# Side-chain swaps in a nanobody against a MarR family regulator

The target is a MarR family transcriptional regulator from Eubacteriales.

Target sequence: MAKKIFENRLTIDFMHSAAKAKKTYERIFHDIAKAEKLTQNEVDVLLCLWNNPGYDTASDIVNYRMISKSHVCKAVDSLTERGYLSGRQEAADRRKVHLKIEPPAEKVVRRLAVVQMQFISGLFDGVTEEEQALFEKILDKMGENMEGVYKKWCSN

Starting nanobody (both chains are numbered sequentially, not by an antibody scheme): QVQLQESGGGLVQAGGSLRLSCAGSGRTSGISRLAWFRQAPGKEREFVSSIRSSNGKTVYRDSVKGRFTIARDNAANAVYLQMNSLKPEDTAVYYCAANRLGLPFGYWGQGTQVTVSS

In silico complex, binder last:
């Protein structure tokens, strides 16, 4: 009885918290995105590049942010057309394009980054450094397990 | 409350090797990633390599992949950058950096000069 109730509570509480966190995360950018005429996908691309040195190709953004390739490509094209992004082809592999945030975008990206940082700080308020380290390890293990879960439920 | 100190820089001929060290002190248990950046005079600081504390996963800038190796020594509370097959283009001040989960790199060392002569 108690174990069954705990297992149901754990599943429900985890899924509800994750969904609420995702919705809140997208909402915190709303005013800036509206004023600057940015979609949520464009915000995600800009912040991914800004915060994650070394992850600067479309494939990196797809893998890191779990956004569909078509959404990333569309956002990159739009941001490039406005002069917010530029691309540099790698000499050794011309299909690999390295993206860079350009000066016209820096002011809005800094504003987005501040709001993102406030959200993260609030979400982890009262979480110790040791708890954060453990949480990262748990997330890594769950990510590895998801490959098997995906194959079981999504390959048929 | 994390302090980082680089060492191991110097002058080396092209094709040579150097090993950089970064010693961490203070409250290091909450560090998500440790990284090396570099900055040549008149250029923007650029990413070189990183290692994730939770699983040891590494990332390399394409131009150093296969030549540089980042490694962590938990017992010494340190991170290393082994740099092989050095080129004049690798000349820069190298910085050690660290972040916490979900935050930008906010802890930085003072840097160590690497000079590669032809």
């Amino acid at each position: 009885m108690a174990k069954k109730i705990f297992e149901n509570r754990l599943t429900i509480d985890f899924m509800h918290s994750a969904a609420k966190a995702k919705k809140t995360y997208e909402r915190i950018f709303h005013d800036i995105a509206k004023a600057e005429k940015l979609t949520q996908n464009e915000v995600d691309v800009l912040l991914c590049l800004w915060n994650n040195p070394g992850y600067d190709t479309a494939s990196d953004i797809v893998n890191y942010r779990m956004i569909s390739k078509s959404h990333v490509c569309k956002a990159v094209d739009s941001l490039t057309e406005r002069g917010y992004l530029s691309g540099r082809q790698e000499a050794a592999d011309r299909r690999k394009v390295h993206l860079k945030i350009e000066p016209p975008a820096e002011k809005v990206v800094r504003r987005l980054a501040v709001v993102q940082m406030q959200f993260i700080s609030g979400l982890f308020d009262g979480v110790t450094e040791e708890e954060q380290a453990l949480f990262e390890k748990i997330l890594d293990k769950m990510g590895e397990n998801m490959e098997g879960v995906y194959k079981k439920w999504c390959s048929n | 409350q994390v302090q980082l100190q680089e060492s191991g820089g110097g002058l080396v001929q092209a094709g040579g090797s150097l090993r950089l060290s970064c010693a961490g002190s203070g409250r290091t248990s909450g560090i998500s990633r440790l990284a090396w950046f570099r900055q040549a005079p008149g250029k923007e600081r650029e990413f070189v390599s990183s290692i994730r504390s939770s699983n040891g996963k590494t990332v390399y800038r394409d131009s150093v992949k296969g030549r540089f190796t980042i490694a962590r020594d938990n017992a010494a509370n340190a991170v290393y950058l082994q740099m092989n097959s050095l080129k004049p283009e690798d000349t820069a001040v190298y910085y050690c950096a660290a972040n916490r989960l979900g935050l930008p790199f906010g802890y930085w060392g003072q840097g160590t000069q690497v000079t590669v002569s032809s």

All structures and outcomes here were computed rather than measured, so every statement about binding is a prediction.

## S54->Q + L103->V

In the starting nanobody, the first parent, S54 of CDR2 lay against target E136 and K137 and hydrogen-bonded to D140. L103 of CDR3 rested on target M117 and I120.

The candidate ranked worse and could not be placed reliably. Glutamine may be too long for serine's hydrogen bond, or valine too short to reach the hydrophobic patch.

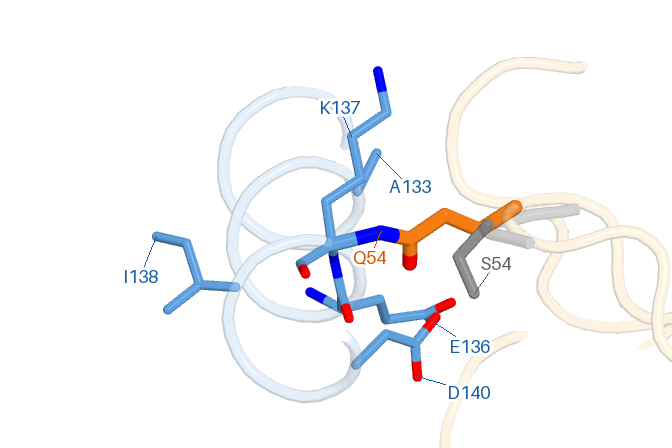
S54->Q near target E136, K137 and D140, with the old side chain gray, the new one orange and target residues blue. The close-ups each come from a single predicted structure, whose polar contacts are dashed; some don't hold up in repeat predictions, and the text doesn't count them.

## R27->N + S32->N

Both swaps fell in CDR1, where R27 formed a salt bridge with target E129 and S32 hydrogen-bonded to target E136.

Predicted affinity decreased, and the binding mode became uncertain. Neutral asparagine cannot replace a salt bridge, a plausible cost, although the swap at 32 may also have contributed.

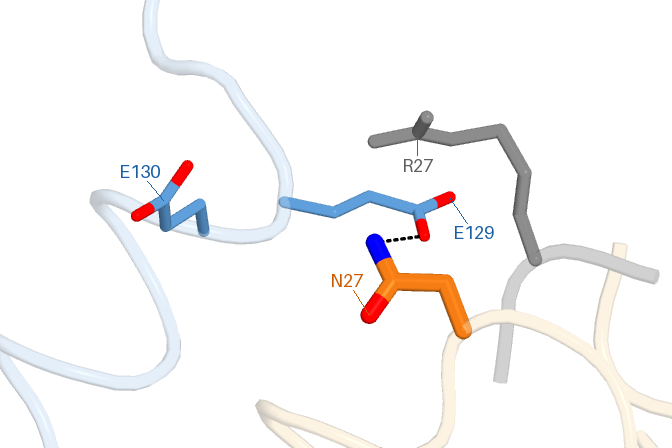
R27->N beside target E129 and E130.

## R33->K + L101->F

R33 of CDR1 hydrogen-bonded to target N52, while L101 of CDR3 sat against target F135 and E136.

The ranking hardly moved, so the parent stayed. F101 reached further, adding target F124 and L139, but K33 only grazed target N52 and Y64, and binder L103 lost target I120. The ring's extra hydrophobic contact may have offset these losses.

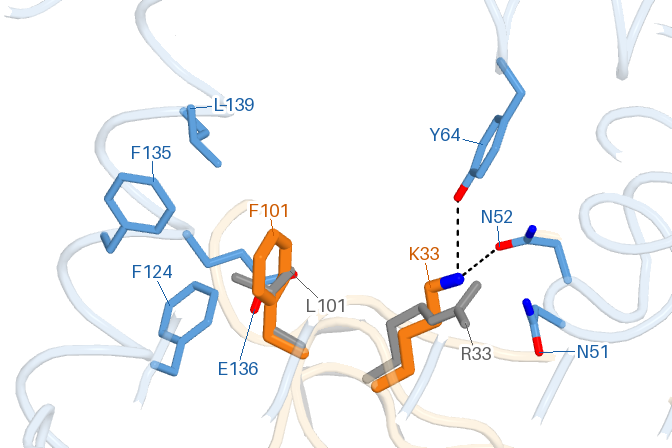
L101->F and R33->K among target N52, Y64, F124, F135 and L139.

## G30->A + S54->M

G30 of CDR1 just brushed target E129, and S54 held its hydrogen bond to target D140.

This pair ranked worse, with no dependable model of the complex. Methionine has no hydroxyl to offer the aspartate, and alanine may restrict a backbone shape that glycine allows.

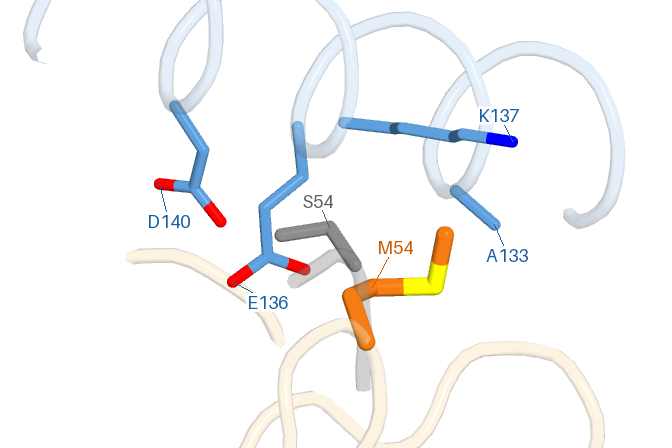
S54->M near target E136, K137 and D140.

## S54->L + L101->I

Binder S54 and L101 both touched target E136, the serine alongside K137 and D140, the leucine alongside F135.

Predicted affinity fell, and no clear docking position emerged. Leucine at 54 would put a nonpolar group among charged residues. Isoleucine branches closer to the backbone than leucine, so it may also have fitted poorly at 101.

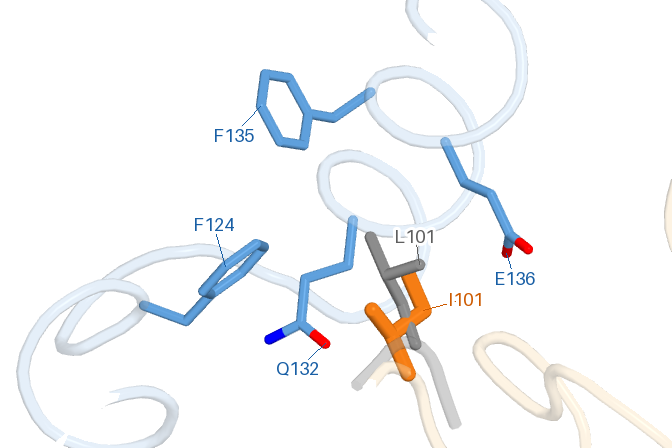
L101->I near target F124, Q132, F135 and E136.

## S29->D + S54->R

S29 of CDR1 lightly touched target E129, E130 and A133, while S54 sat by target E136, K137 and D140.

The candidate ranked below the parent, and its placement was uncertain. Aspartate could be repelled by the glutamates near 29. Arginine might seem to suit target D140, but it is far larger than serine and would share the charge of target K137.

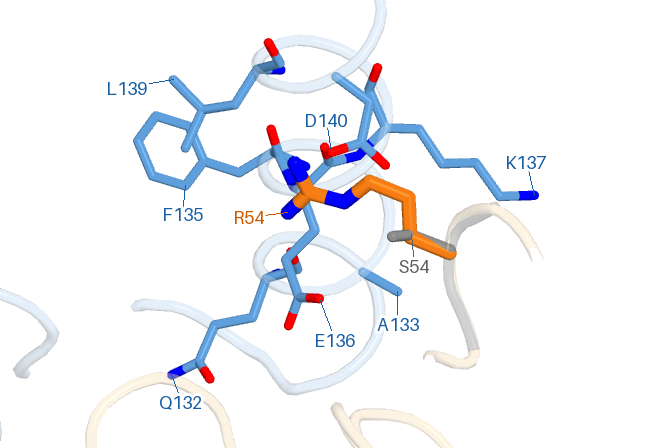
S54->R laid onto the parent's pose, near target E136, K137 and D140.

## S29->Y + V59->I

Binder S29 was at the fringe of target E129 and E130, and V59 of CDR2 lay on the target loop at G54 and Y55.

Predicted affinity was essentially unchanged, and the parent was kept. Y29 settled against both glutamates and I59 kept valine's partners, while binder L101 lost target F135. Both sites seem to have room for a larger side chain, without evident benefit.

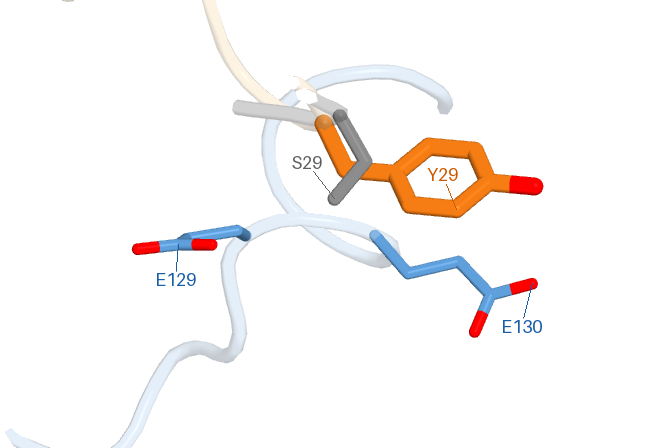
S29->Y beside target E129 and E130.

## S29->A + V59->L

The same positions changed again: S29, with its faint contacts to target E129, E130 and A133, and V59, on target G54 and Y55.

This candidate ranked better and became the parent. A29 only skimmed the glutamates, and L59 covered the same loop residues. Binder R100 lost its close packing with target E129, and binder P104 left target M117. These contacts do not explain the gain.

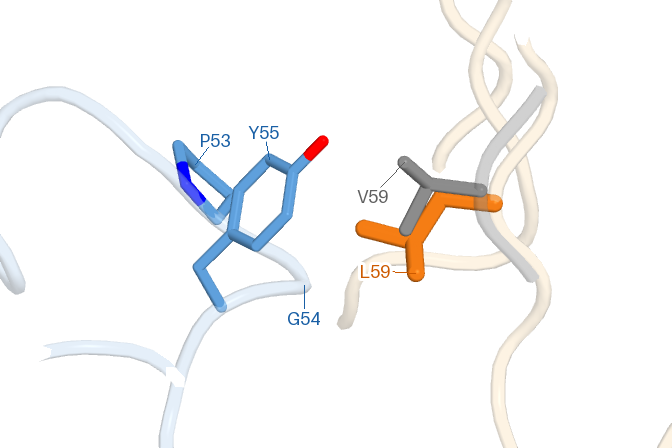
V59->L against target P53, G54 and Y55.

## S54->P + L101->A

In the new parent, S54 still bonded to target D140, and L101 lay against target F124 and E136.

Predicted affinity decreased sharply, and the complex could not be modelled with confidence. Proline removes the hydroxyl and constrains the backbone, while alanine gives up most of leucine's hydrophobic surface. Either could have been costly.

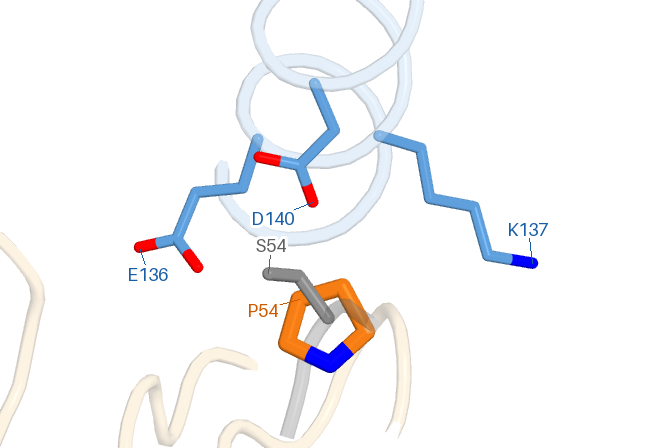
S54->P near target E136, K137 and D140.

## R33->K + S54->L

These swaps replaced the binder's hydrogen-bonding partners for target N52 and D140, respectively.

The result ranked far worse, without a trustworthy pose. Lysine at 33 had been tolerated alongside F101, whereas every candidate replacing S54 had lost ground. Suspicion therefore falls on L54, though it was never tested alone.

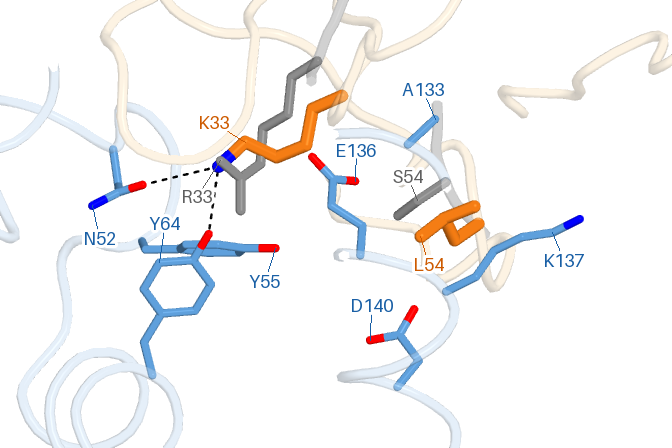
S54->L and R33->K with target N52, Y64, E136, K137 and D140.

## G30->V + L101->K

Binder G30 made slight contact with target E129, and L101 leaned on target F124 and E136.

A large drop in predicted affinity followed, and the docking was unresolved. Lysine might pair with the glutamate but would bring a charge next to an aromatic patch. Valine may also have strained CDR1.

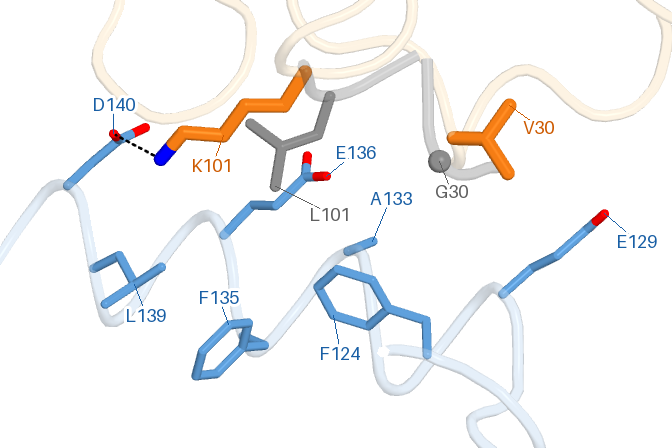
L101->K and G30->V near target F124, E129, F135 and E136.

## L59->V + N99->S

The first swap restored the original valine against target G54 and Y55. The second shortened N99 of CDR3, which had only grazed target N51.

Predicted affinity increased, and this became the parent. V59 kept the loop contacts, while S99 had no lasting partner. Binder R52 gained a hydrogen bond to target Y64, and L101 shifted from target E136 to Q132. Binder S32 lost its bond to target E136, and binder R61 no longer sat close to the like-charged target R88. The benefit may have come indirectly, through this resettling.

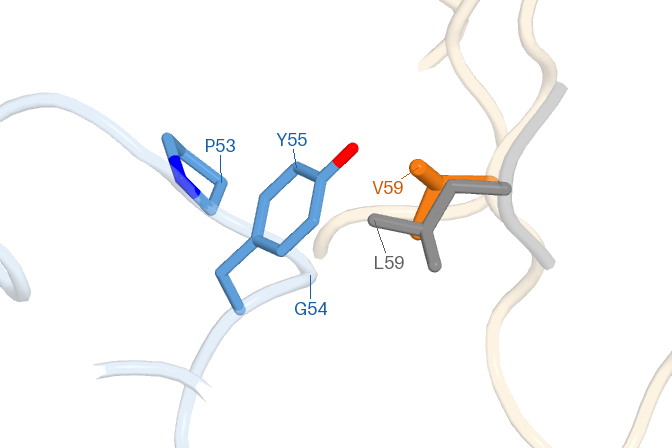
L59->V against target P53, G54 and Y55.

## R33->L + F105->Y

Binder R33 now hydrogen-bonded to both target N52 and the backbone of N51. F105 of CDR3 rested on target P53.

The candidate ranked far worse and had no reliable placement. Leucine's side chain cannot make arginine's hydrogen bonds, and tyrosine adds a hydroxyl to a nonpolar contact. The pairing leaves their effects unseparated.

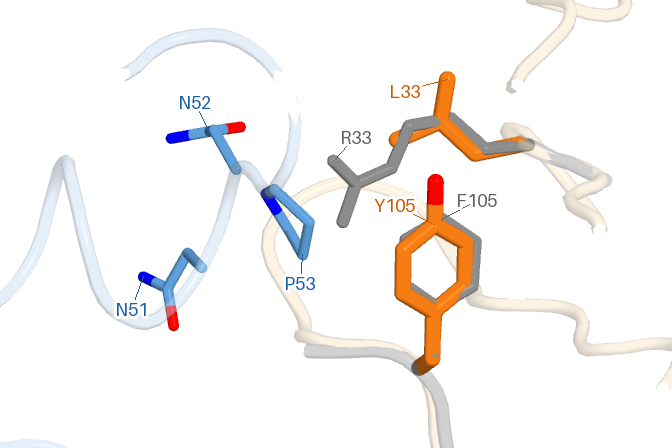
F105->Y and R33->L laid onto the parent's pose, by target N51, N52 and P53.

## R27->T + F105->L

Binder R27 still formed its salt bridge with target E129, and the F105 ring lay on target P53.

Predicted affinity decreased steeply, leaving the binding mode in doubt. Threonine lacks arginine's charge and reach, and leucine lacks the flat aromatic face that often suits proline.

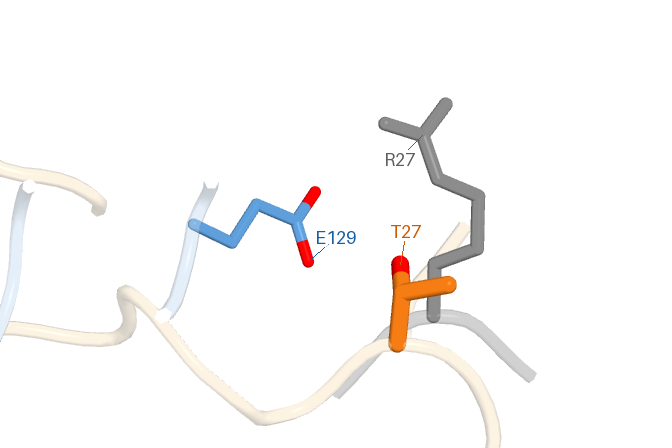
R27->T beside target E129.

## R100->D + L101->P

In CDR3, R100 made another salt bridge to target E129, and L101 nestled against target I120, F124 and Q132.

This pair ranked far below the parent, and no convincing complex was predicted. Aspartate would turn attraction to the glutamate into repulsion, while proline could bend the loop away from the hydrophobic patch.

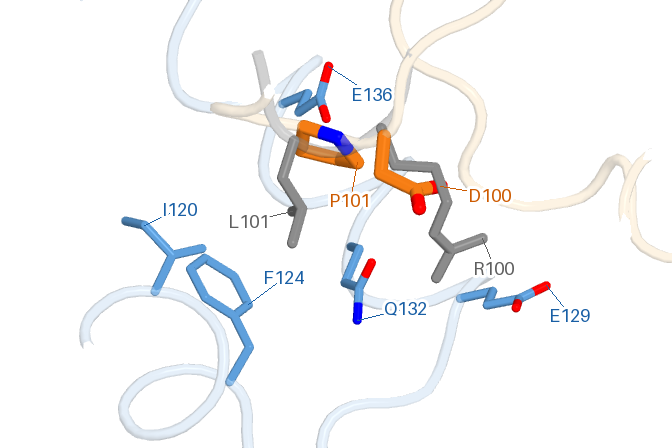
L101->P and R100->D laid onto the parent's pose, near target I120, F124, E129 and Q132.

## R27->K + L101->Y

Binder R27 was paired with target E129, and L101 touched target I120, F124 and Q132.

The candidate ranked far worse. K27 preserved the salt bridge, but Y101 met target F124 and E136 and lost I120 and Q132. Binder R52 and N55 also lost contacts with target Y64 and D140, respectively. Tyrosine is the likelier cause. Since phenylalanine was tolerated in an earlier parent, the hydroxyl may matter more than the ring.

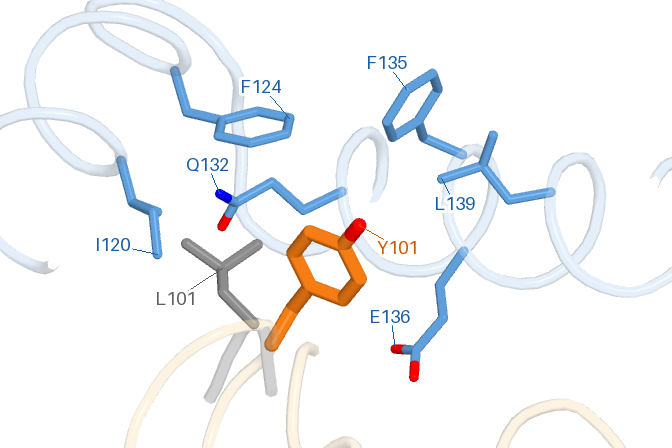
L101->Y among target I120, F124, Q132 and E136.

## S32->T + L103->I

By this point binder S32 only brushed target E136, while L103 rested on target M117.

The ranking was about level, and the parent was retained. T32 lightly touched target Q132 and E136, I103 loosened its contact with M117, and binder S54 lost target K137. These conservative swaps apparently disturbed little that mattered.

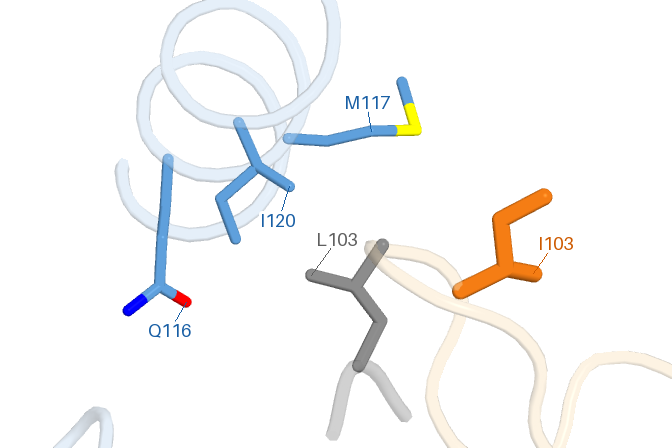
L103->I near target Q116, M117 and I120.

## L34->T + P104->R

L34 of CDR1 had no persistent contact with the target, and P104 of CDR3 lay against target N51.

Predicted affinity increased greatly, and the candidate replaced the parent. R104 lay along target W50 and hydrogen-bonded to its backbone, while its own backbone bonded to target N51. Binder L103 gained target Q116, though R52 lost its bond to target Y64.

Arginine probably helped by supplying a long side chain and a backbone NH, which proline lacks. T34 still had no steady target contact, but an indirect contribution cannot be excluded.

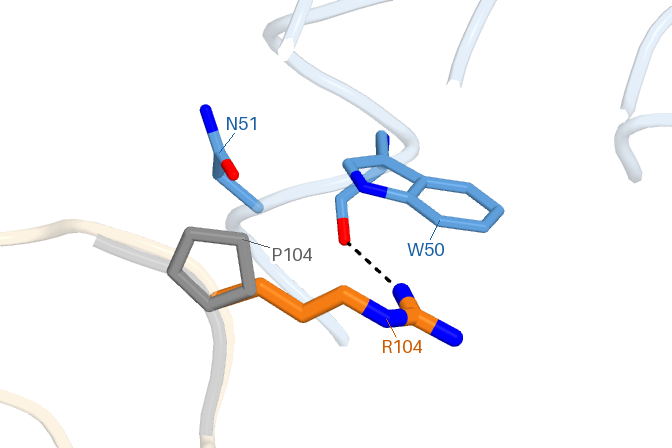
P104->R beside target W50 and N51.

## What the predictions favor

The best design carried S29->A + L34->T + N99->S + P104->R. It ranked far better than the start, with a confidently modelled interface.

Final nanobody: QVQLQESGGGLVQAGGSLRLSCAGSGRTAGISRTAWFRQAPGKEREFVSSIRSSNGKTVYRDSVKGRFTIARDNAANAVYLQMNSLKPEDTAVYYCAASRLGLRFGYWGQGTQVTVSS

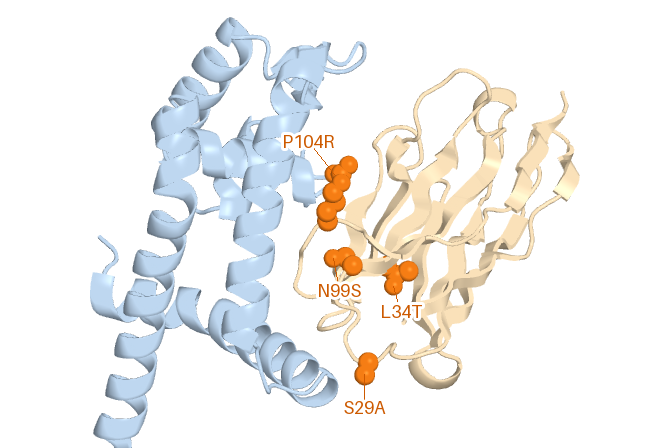
The final complex, with the target pale blue, the binder pale orange and the side chains that differ from the start as orange spheres.

Because swaps came in pairs, preferences at single positions remain inferences.

Along the target's acidic helical surface, the predictions favor positive charge at binder 27 and 100, facing E129. Target D140 is met by binder R52, N55 and the small, polar S54. Every candidate replacing that serine ranked worse.

The hydrophobic patch at target M117, I120 and F124 favors leucines at binder 101 and 103. Phenylalanine at 101 and isoleucine at 103 were tolerated without gain.

Around target W50 to Y55, the models favor arginines at binder 33 and 104 for hydrogen bonding, F105 on target P53, and an aliphatic residue at 59. The untested framework residues add support: binder F37 and F47 on target P53, and salt bridges from binder E44 and D62 to target K100 and K96.

The predictions argue against removing or reversing the charges facing target E129, replacing binder S54, enlarging G30, changing F105, or putting a tiny, charged or hydroxyl-bearing side chain or a proline at binder 101.